# Side-chain swaps in a nanobody against a HEAT repeat protein

Target, a HEAT repeat domain-containing protein from Planctomycetota: MARRSFLLLLATFALLGGALSCRKPTSEVRAELVSGTPTQQARAAVRLAGRQDVESVPDLIRLLDDQDPAVRMYAIMALQDLTGRTYGYKFYASEQERAAAIQRWREALRRGEIPAAVRQEGV

Starting nanobody, numbered sequentially along the chain: QVQLQESGGGLVQAGGSLRLSCAASGSITPIEKVGWYRQAPGKQREFVAISRDDEEVSAGSVKGRFTISRDNAKNTVYLQMNSLEPEDTAVYYCNVIYNYDLYWGQGTQVTVSA

Computed backbone of the complex, before any changes:
């Protein structure tokens, strides 16, 4: 019967899929965004936007405060691709101007005005 | 599949000029988003200039002296650096976005002597 063959195919796919992947899983790209080198973080931001990974929005907002301007640049580009917003953030602006824009981002996230992967549970 | 090759660095006296090139290999068309960054020894990476869509922005420290240009037929972006100062001494990096991935060059050394 087709049910047993289908289950066997699923089992073999699960065992082989991770070993044969030429592309990093999204969970690994998210880890690079959080804890990678500046070069890895910038690349991860671009890749996650390309994967439409809205779950990364809170971590991308944190990277808007990074010391490395490349990290800040690609974080805001990724946020704009994922949300359609910048809230006036410019990665090359003064620290004071960047902080003000980051506060607008954080407030928008708190109000549920932007797509974020984090679900509110136990409200 | 896409490789970036930077060139045009070297030793130059203060007041001189250099033109850096960032050439992309592979089947990309056109280069629409590019960044130039630099890092001097013992310092954090510094933004130099970007070109994206219809916007070009330069860091205040290089404004009026450095200019981005493009040759889309060659998949190449240039950084023209004029009125060079010893403080411009650094490794210069380009990067480009293509197909939702970020490609970095290996860097080219610019050394400006007094």
């Amino acid at each position: 019967m087709a049910r047993r063959s289908f289950l066997l195919l699923l089992a073999t796919f699960a065992l082989l899929g991770g070993a044969l992947s030429c592309r990093k899983p999204t969970s690994e790209v998210r880890a690079e965004l959080v804890s990678g080198t500046p070069t890895q973080q910038a690349r991860a931001a671009v890749r996650l936007a390309g994967r439409q990974d809205v779950e990364s929005v809170p971590d991308l907002i944190r990277l808007l405060d990074d010391q490395d301007p490349a990290v800040r640049m690609y974080a805001i580009m990724a946020l704009q691709d994922l949300t359609g917003r910048t809230y006036g953030y410019k990665f090359y602006a003064s620290e004071q101007e960047r902080a003000a824009a980051i506060q607008r981002w954080r407030e928008a996230l708190r109000r549920g005005e932007i797509p974020a992967a984090v679900r509110q549970e136990g409200v | 599949q896409v490789q970036l090759q930077e060139s045009g660095g070297g030793l130059v006296q203060a007041g001189g000029s250099l033109r850096l090139s960032c050439a992309a290999s592979g089947s990309i068309t056109p280069i629409e988003k590019v960044g130039w960054y630099r890092q001097a020894p013992g310092k954090q990476r510094e933004f130099v200039a970007i070109s994206r869509d219809d916007e070009e922005v330069s860091a205040g420290s290089v404004k009026g002296r450095f200019t981005i240009s493009r040759d889309n037929a060659k998949n190449t972006v240039y950084l023209q650096m004029n009125s060079l100062e010893p403080e411009d001494t650094a490794v210069y990096y380009c990067n480009v976005i293509y197909n939702y991935d970020l490609y970095w060059g290996q860097g080219t050394q610019v050394t400006v002597s007094a």

Structures and outcomes are computed rather than measured, with each effect drawn from a comparison of predicted interfaces.

Trial 1. K33G+L102D is applied to the starting design, the initial baseline. Binder Lys33 in CDR1 rests on target Met77, and binder Leu102 in CDR3 sits against target Ala42, Arg43 and Tyr74. The modelled interface deteriorates sharply, with no reliable binding pose. Burying a carboxylate in place of leucine is a plausible cause, though losing the lysine side chain may also matter.

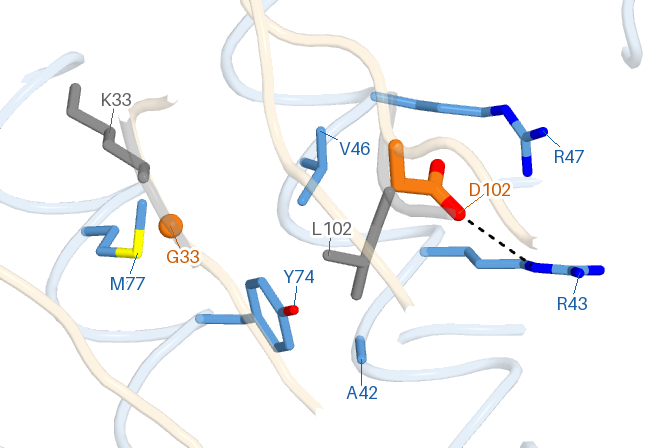
Binder L102D+K33G with target Ala42, Arg43, Val46, Arg47, Tyr74 and Met77, showing old side chains in gray, new ones in orange and target residues in blue. Throughout, dashed lines are the polar contacts of just the one model drawn; only those that persist from model to model count as bonds in the text.

Trial 2. N95Y+I97F puts aromatic rings into CDR3. Binder Asn95 lies against target Tyr74 and hydrogen-bonds to it, while binder Ile97 contacts target Val46, Tyr74 and Met77. The variant underperforms badly in silico and cannot be placed with confidence. The rings may be too large for the space around Tyr74.

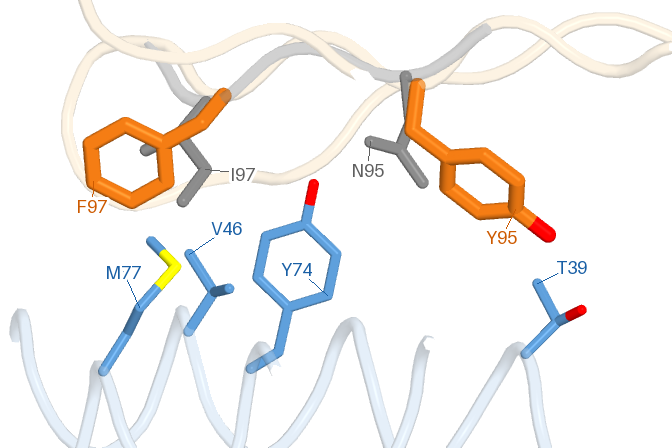
Binder I97F+N95Y with target Thr39, Val46, Tyr74 and Met77.

Trial 3. K33W+V57G+D101Y spans all three CDRs. Binder Lys33 touches target Met77, binder Val57 in CDR2 touches target Tyr92, and binder Asp101 in CDR3 forms salt bridges with target Arg43 and Arg47. The modelled interface deteriorates. In a shifted pose, Trp33 reaches target Met73 as well as Met77, Gly57 has no stable contact, and Tyr101 only grazes target Val46 and Arg47. The lost charge pairing and valine contact probably outweigh the added methionine contact.

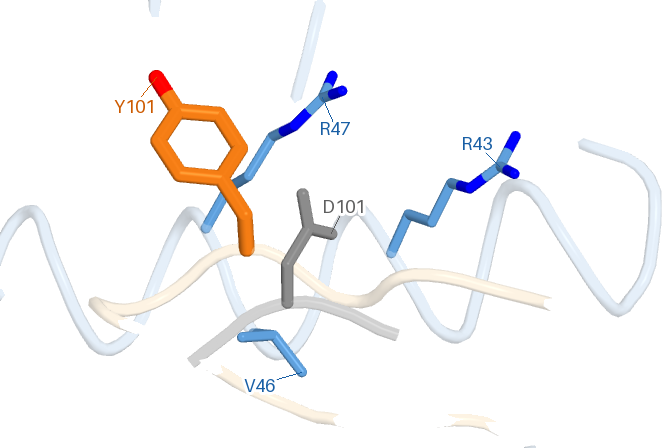
Binder D101Y with target Arg43, Val46 and Arg47.

Trial 4. N95Y+I97V replaces binder Asn95, the hydrogen-bond partner of target Tyr74, and shortens binder Ile97, which meets target Val46, Tyr74 and Met77. In silico, the design underperforms by a wide margin, and its pose is uncertain. Since N95Y fares poorly beside both a larger and a smaller residue 97, it is the likelier cause.

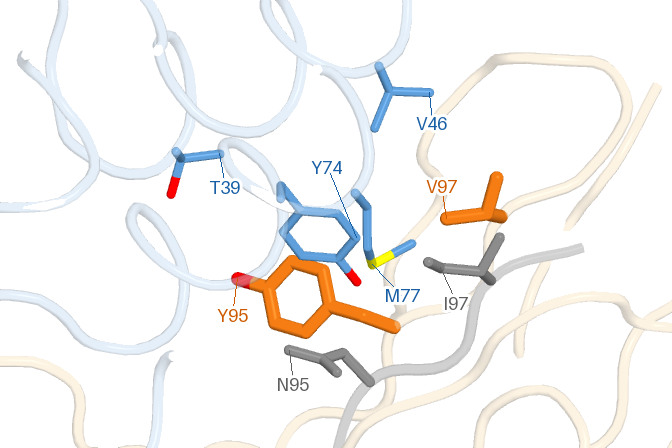
Binder I97V+N95Y with target Thr39, Val46, Tyr74 and Met77.

Trial 5. G35L+R52F+D101Y alters binder Gly35 in CDR1, which skims target Tyr74, binder Arg52 in CDR2, which lies on target Met73, and binder Asp101, which pairs with target Arg43 and Arg47. This combination underperforms in silico. Leu35 settles against Met73 and Tyr74, but Phe52 finds no lasting partner and Tyr101 merely brushes target Val46 and Arg47. As in trial 3, new hydrophobic contact seems not to repay the lost salt bridges.

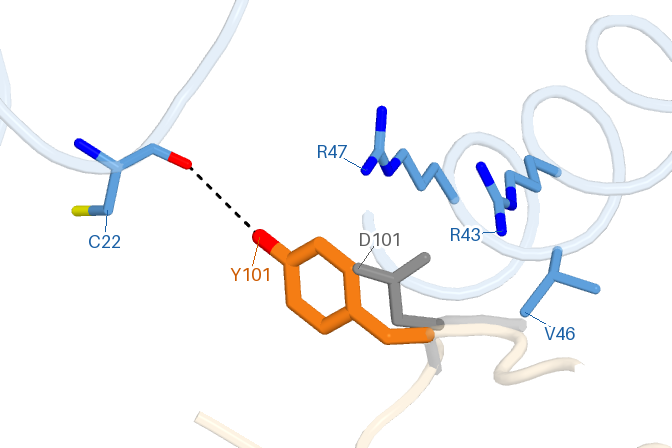
Binder D101Y with target Cys22, Arg43, Val46 and Arg47.

Trial 6. R52A+D101E trims binder Arg52, which contacts target Met73, and lengthens binder Asp101, the partner of target Arg43 and Arg47. The modelled interface improves, and the variant becomes the baseline. Ala52 makes no steady contact, Glu101 keeps the salt bridge to Arg47 alone, and binder Tyr100 gains a hydrogen bond to target Asp81. The longer acid may let CDR3 settle while preserving its charge, or removing the arginine may ease the fit; the trial does not separate these effects.

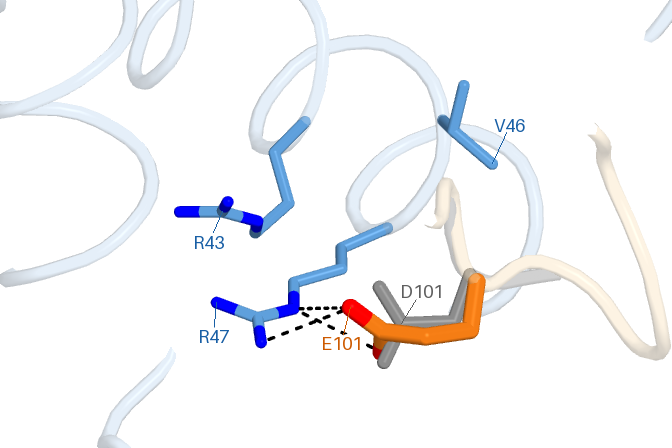
Binder D101E with target Arg43, Val46 and Arg47.

Trial 7. K33Y+I50P+I97V changes binder Lys33 on target Met77, binder Ile50 of CDR2 on target Met73 and Phe91, and binder Ile97 on target Val46, Tyr74 and Met77. The modelled interface is essentially unchanged, so the baseline stays. Tyr33 covers both methionines, Pro50 loses contact, and Val97 keeps the isoleucine's partners. Binder Glu56 now meets target Tyr92, while binder Gln44 no longer rests on target Gln67. Gains and losses may cancel, and the tolerance of Val97 further implicates N95Y in trial 4.

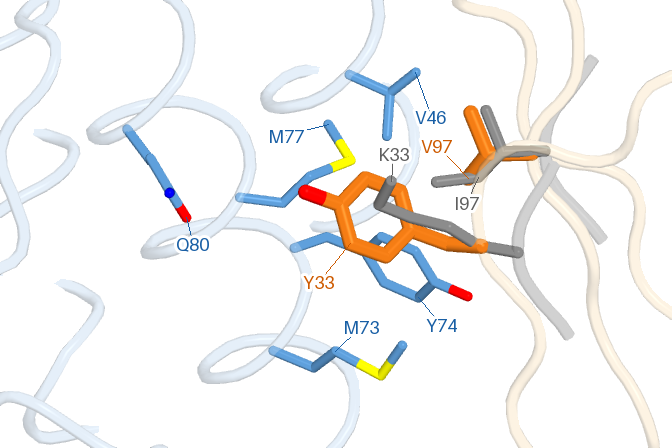
Binder I97V+K33Y with target Val46, Met73, Tyr74, Met77 and Gln80.

Trial 8. N95I+E101L makes two polar CDR3 positions hydrophobic: binder Asn95, hydrogen-bonded to target Tyr74, and binder Glu101, paired with target Arg47. The modelled interface deteriorates severely, and no dependable pose emerges. Neither new side chain can form a hydrogen bond or salt bridge, which likely explains the result.

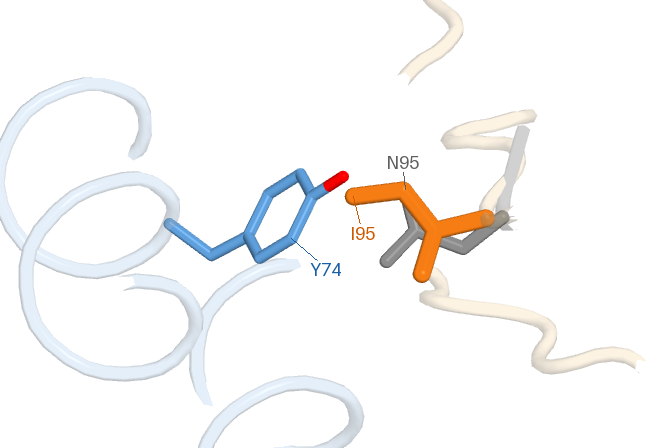
Binder N95I with target Tyr74, the variant overlaid on the earlier design's pose.

Trial 9. Y100S+L102I also falls within CDR3. Binder Tyr100 lies over target Ala49 and Gly50 and hydrogen-bonds to target Asp81, while binder Leu102 nestles among target Ala42, Arg43, Val46 and Tyr74. The pair underperforms heavily in silico, leaving its contacts unresolved. Serine is probably too short to stand in for the ring, and isoleucine, which branches nearer the backbone, may fit the leucine site poorly.

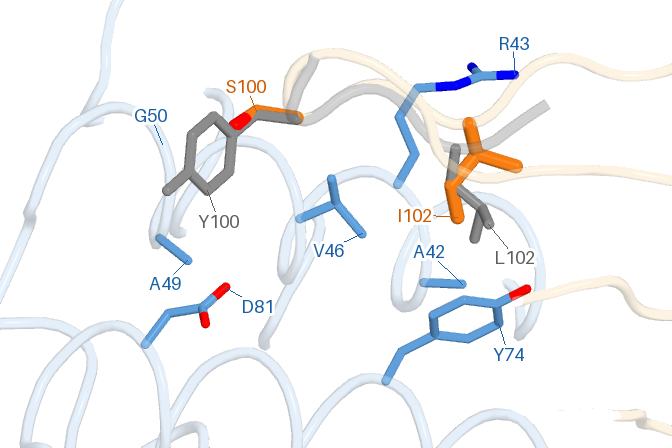
Binder L102I+Y100S with target Ala42, Arg43, Val46, Ala49, Gly50, Tyr74 and Asp81.

Trial 10. E55H+Y100I+L102V adds a CDR2 position, binder Glu55, which lightly touches target Tyr92. Binder Tyr100 engages target Ala49, Gly50 and Asp81, and binder Leu102 meets target Ala42, Arg43, Val46 and Tyr74. A steep deterioration of the modelled interface follows, with no trustworthy pose. Both CDR3 replacements are hydrophobic, suggesting that shape or the tyrosine hydroxyl also matters, although His55 may contribute.

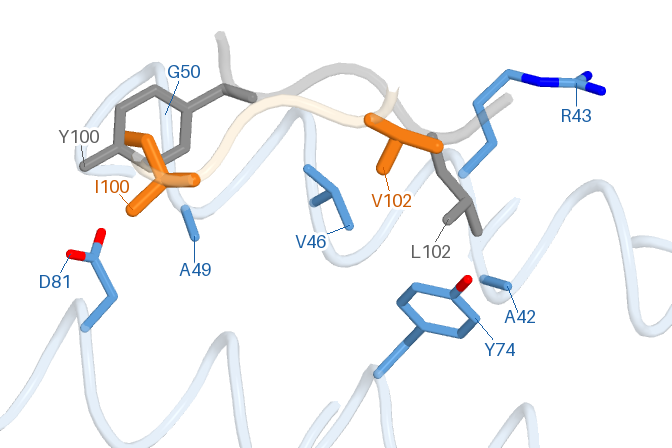
Binder Y100I+L102V with target Ala42, Arg43, Val46, Ala49, Gly50, Tyr74 and Asp81.

Trial 11. V57F+Y100R+L102Y replaces binder Val57 at target Tyr92, binder Tyr100 at target Ala49, Gly50 and Asp81, and binder Leu102 at target Ala42, Arg43, Val46 and Tyr74. The variant greatly underperforms in silico and has no well-defined placement. Arginine could in principle pair with Asp81, but it may be repelled by nearby target arginines, and either new ring could crowd its site.

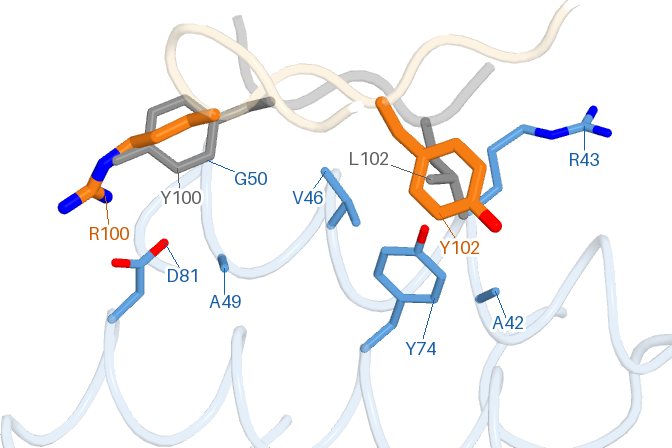
Binder L102Y+Y100R with target Ala42, Arg43, Val46, Ala49, Gly50, Tyr74 and Asp81.

Trial 12. P30N+E55Y+I97V involves binder Pro30 in CDR1, which has no stable target contact, binder Glu55, which grazes target Tyr92, and binder Ile97, which meets target Val46, Tyr74 and Met77. The design outperforms the baseline in silico, and all three swaps carry forward. Asn30 remains unengaged, Tyr55 just reaches Met77, and Val97 holds Val46 and Tyr74 but releases Met77. These contacts do not explain the gain.

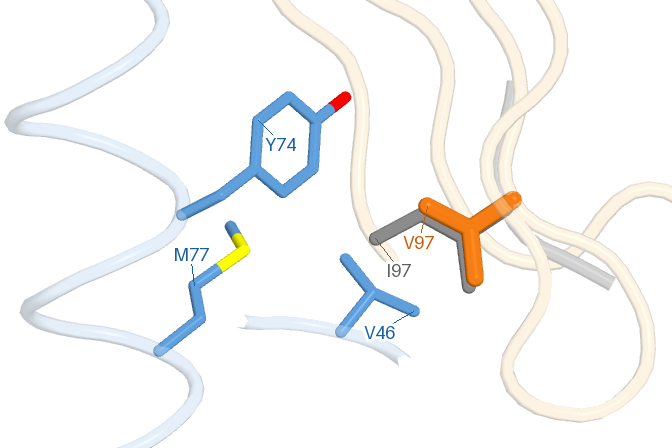
Binder I97V with target Val46, Tyr74 and Met77.

Trial 13. I50L+N95V+Y100M affects binder Ile50 on target Met73 and Phe91, binder Asn95 on target Tyr74, and binder Tyr100 on target Ala49, Gly50 and Asp81. The modelled interface deteriorates drastically, and the nanobody's position becomes uncertain. Removing the groups that hydrogen-bond to Tyr74 and Asp81 is a likely cause, though no swap is isolated.

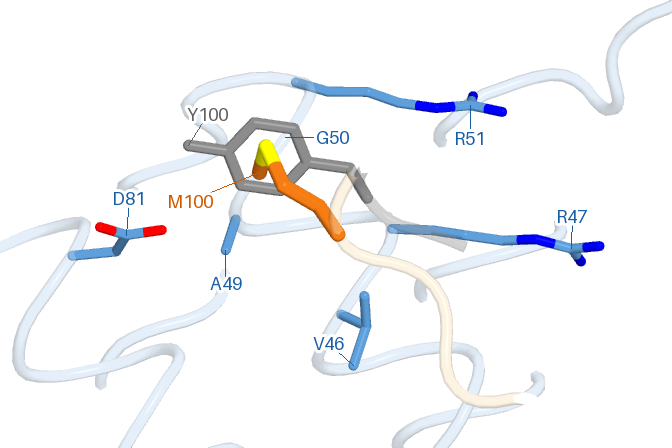
Binder Y100M with target Val46, Arg47, Ala49, Gly50, Arg51 and Asp81, the variant overlaid on the earlier design's pose.

Trial 14. K33P+V34A changes neighbours in CDR1: binder Lys33, which rests on target Met77, and binder Val34, which has no consistent target contact. In silico, the variant underperforms. Pro33 meets target Met73 and Met77, while Ala34 stays out of contact. The pose moves, bringing binder Phe47, Val57 and Tyr100 against target Ala70, Phe91 and Asp81, respectively. However, binder framework residues Tyr37 and Phe47 lose target Pro69 and Tyr92, respectively, and the salt bridge from binder Arg45 to target Asp68 breaks. The weakened framework contact may account for the decline.

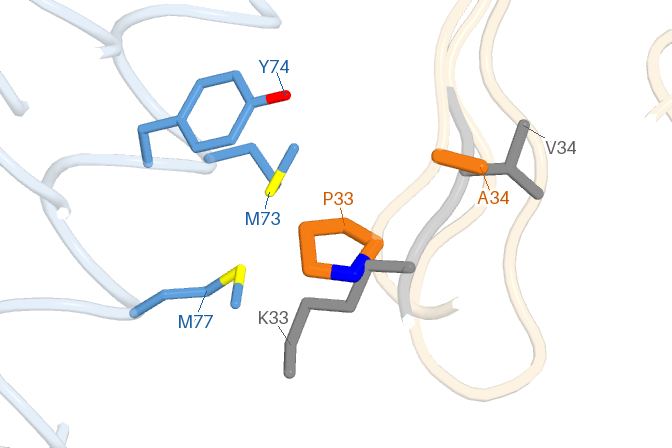
Binder K33P+V34A with target Met73, Tyr74 and Met77.

Trial 15. K33P+V34A+A52N again replaces binder Lys33, on target Met77, and the unengaged binder Val34, along with binder Ala52, which skims Met77. The modelled interface deteriorates. Pro33 keeps Met77, Ala34 and Asn52 make no firm contact, and binder Glu101 gains a salt bridge to target Arg43. Binder Tyr37, Phe47 and Asn95 lose their packing against target Pro69, Tyr92 and Tyr74, respectively, which apparently outweighs the added charge pair.

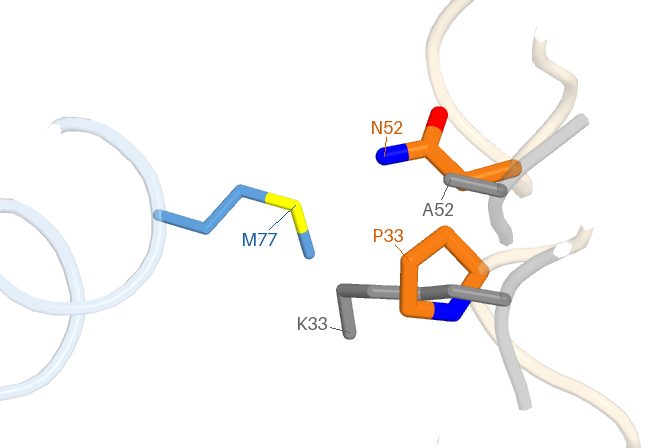
Binder K33P+A52N with target Met77.

Trial 16. K33P+A52N retains binder Val34 and swaps only binder Lys33, which lies on target Met77, and binder Ala52, which brushes it. The variant roughly matches the baseline in silico and is not adopted. Pro33 contacts target Met73 and Met77, and Asn52 has no steady partner. In a shifted pose, binder Tyr55 gains target Met73 and Phe91, binder Phe47 trades Phe91 for target Ala70, binder Tyr37 loses target Pro69, and binder Arg45 loses its salt bridge to target Asp68. Comparison with trial 15 points to V34A as the cost there, perhaps because valine supports the nanobody's fold.

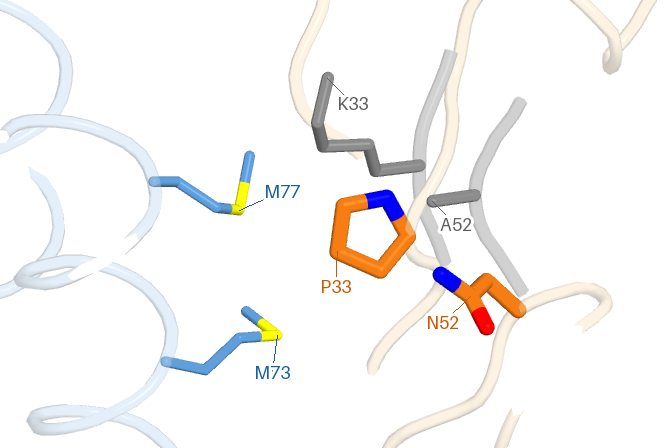
Binder K33P+A52N with target Met73 and Met77.

The best design is that of trial 12, carrying P30N+R52A+E55Y+I97V+D101E. It far outperforms the starting nanobody in silico, although confidence in its predicted interface is only moderate.

Final nanobody: QVQLQESGGGLVQAGGSLRLSCAASGSITNIEKVGWYRQAPGKQREFVAISADDYEVSAGSVKGRFTISRDNAKNTVYLQMNSLEPEDTAVYYCNVVYNYELYWGQGTQVTVSA

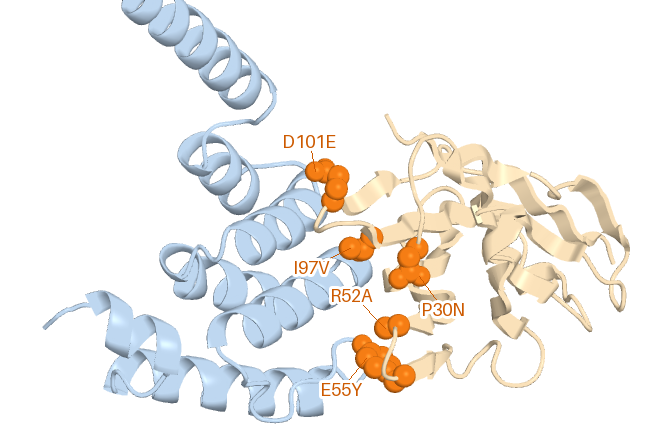
The whole final complex, with the target in pale blue, the binder in pale orange and side chains that differ from the start as orange spheres.

Against this target, the predictions favor a CDR3 closely fitted to the helices. That means a small polar Asn95 for target Tyr74, a compact hydrophobic Val97 beside target Val46, an aromatic Tyr100 that covers target Ala49 and Gly50 and reaches target Asp81, an acidic Glu101 for target Arg47, and Leu102 among target Ala42, Arg43, Val46 and Tyr74. They also favor retaining the binder's framework contacts: Tyr37, Phe47 and Trp104 supply rings around target Pro69 and Ala70, while Gln44 and Arg45 pair with target Gln67 and Asp68. Binder Ile50 and Val57 add hydrophobic contact with target Met73, Phe91 and Tyr92, and binder position 33 accepts varied side chains against target Met77.

The predictions disfavor variants that replace binder Asn95, Tyr100 or Leu102, remove the acid at 101, or shrink Val34 to alanine. Apart from V34A, these cautions rest on combined swaps whose individual effects are not separated.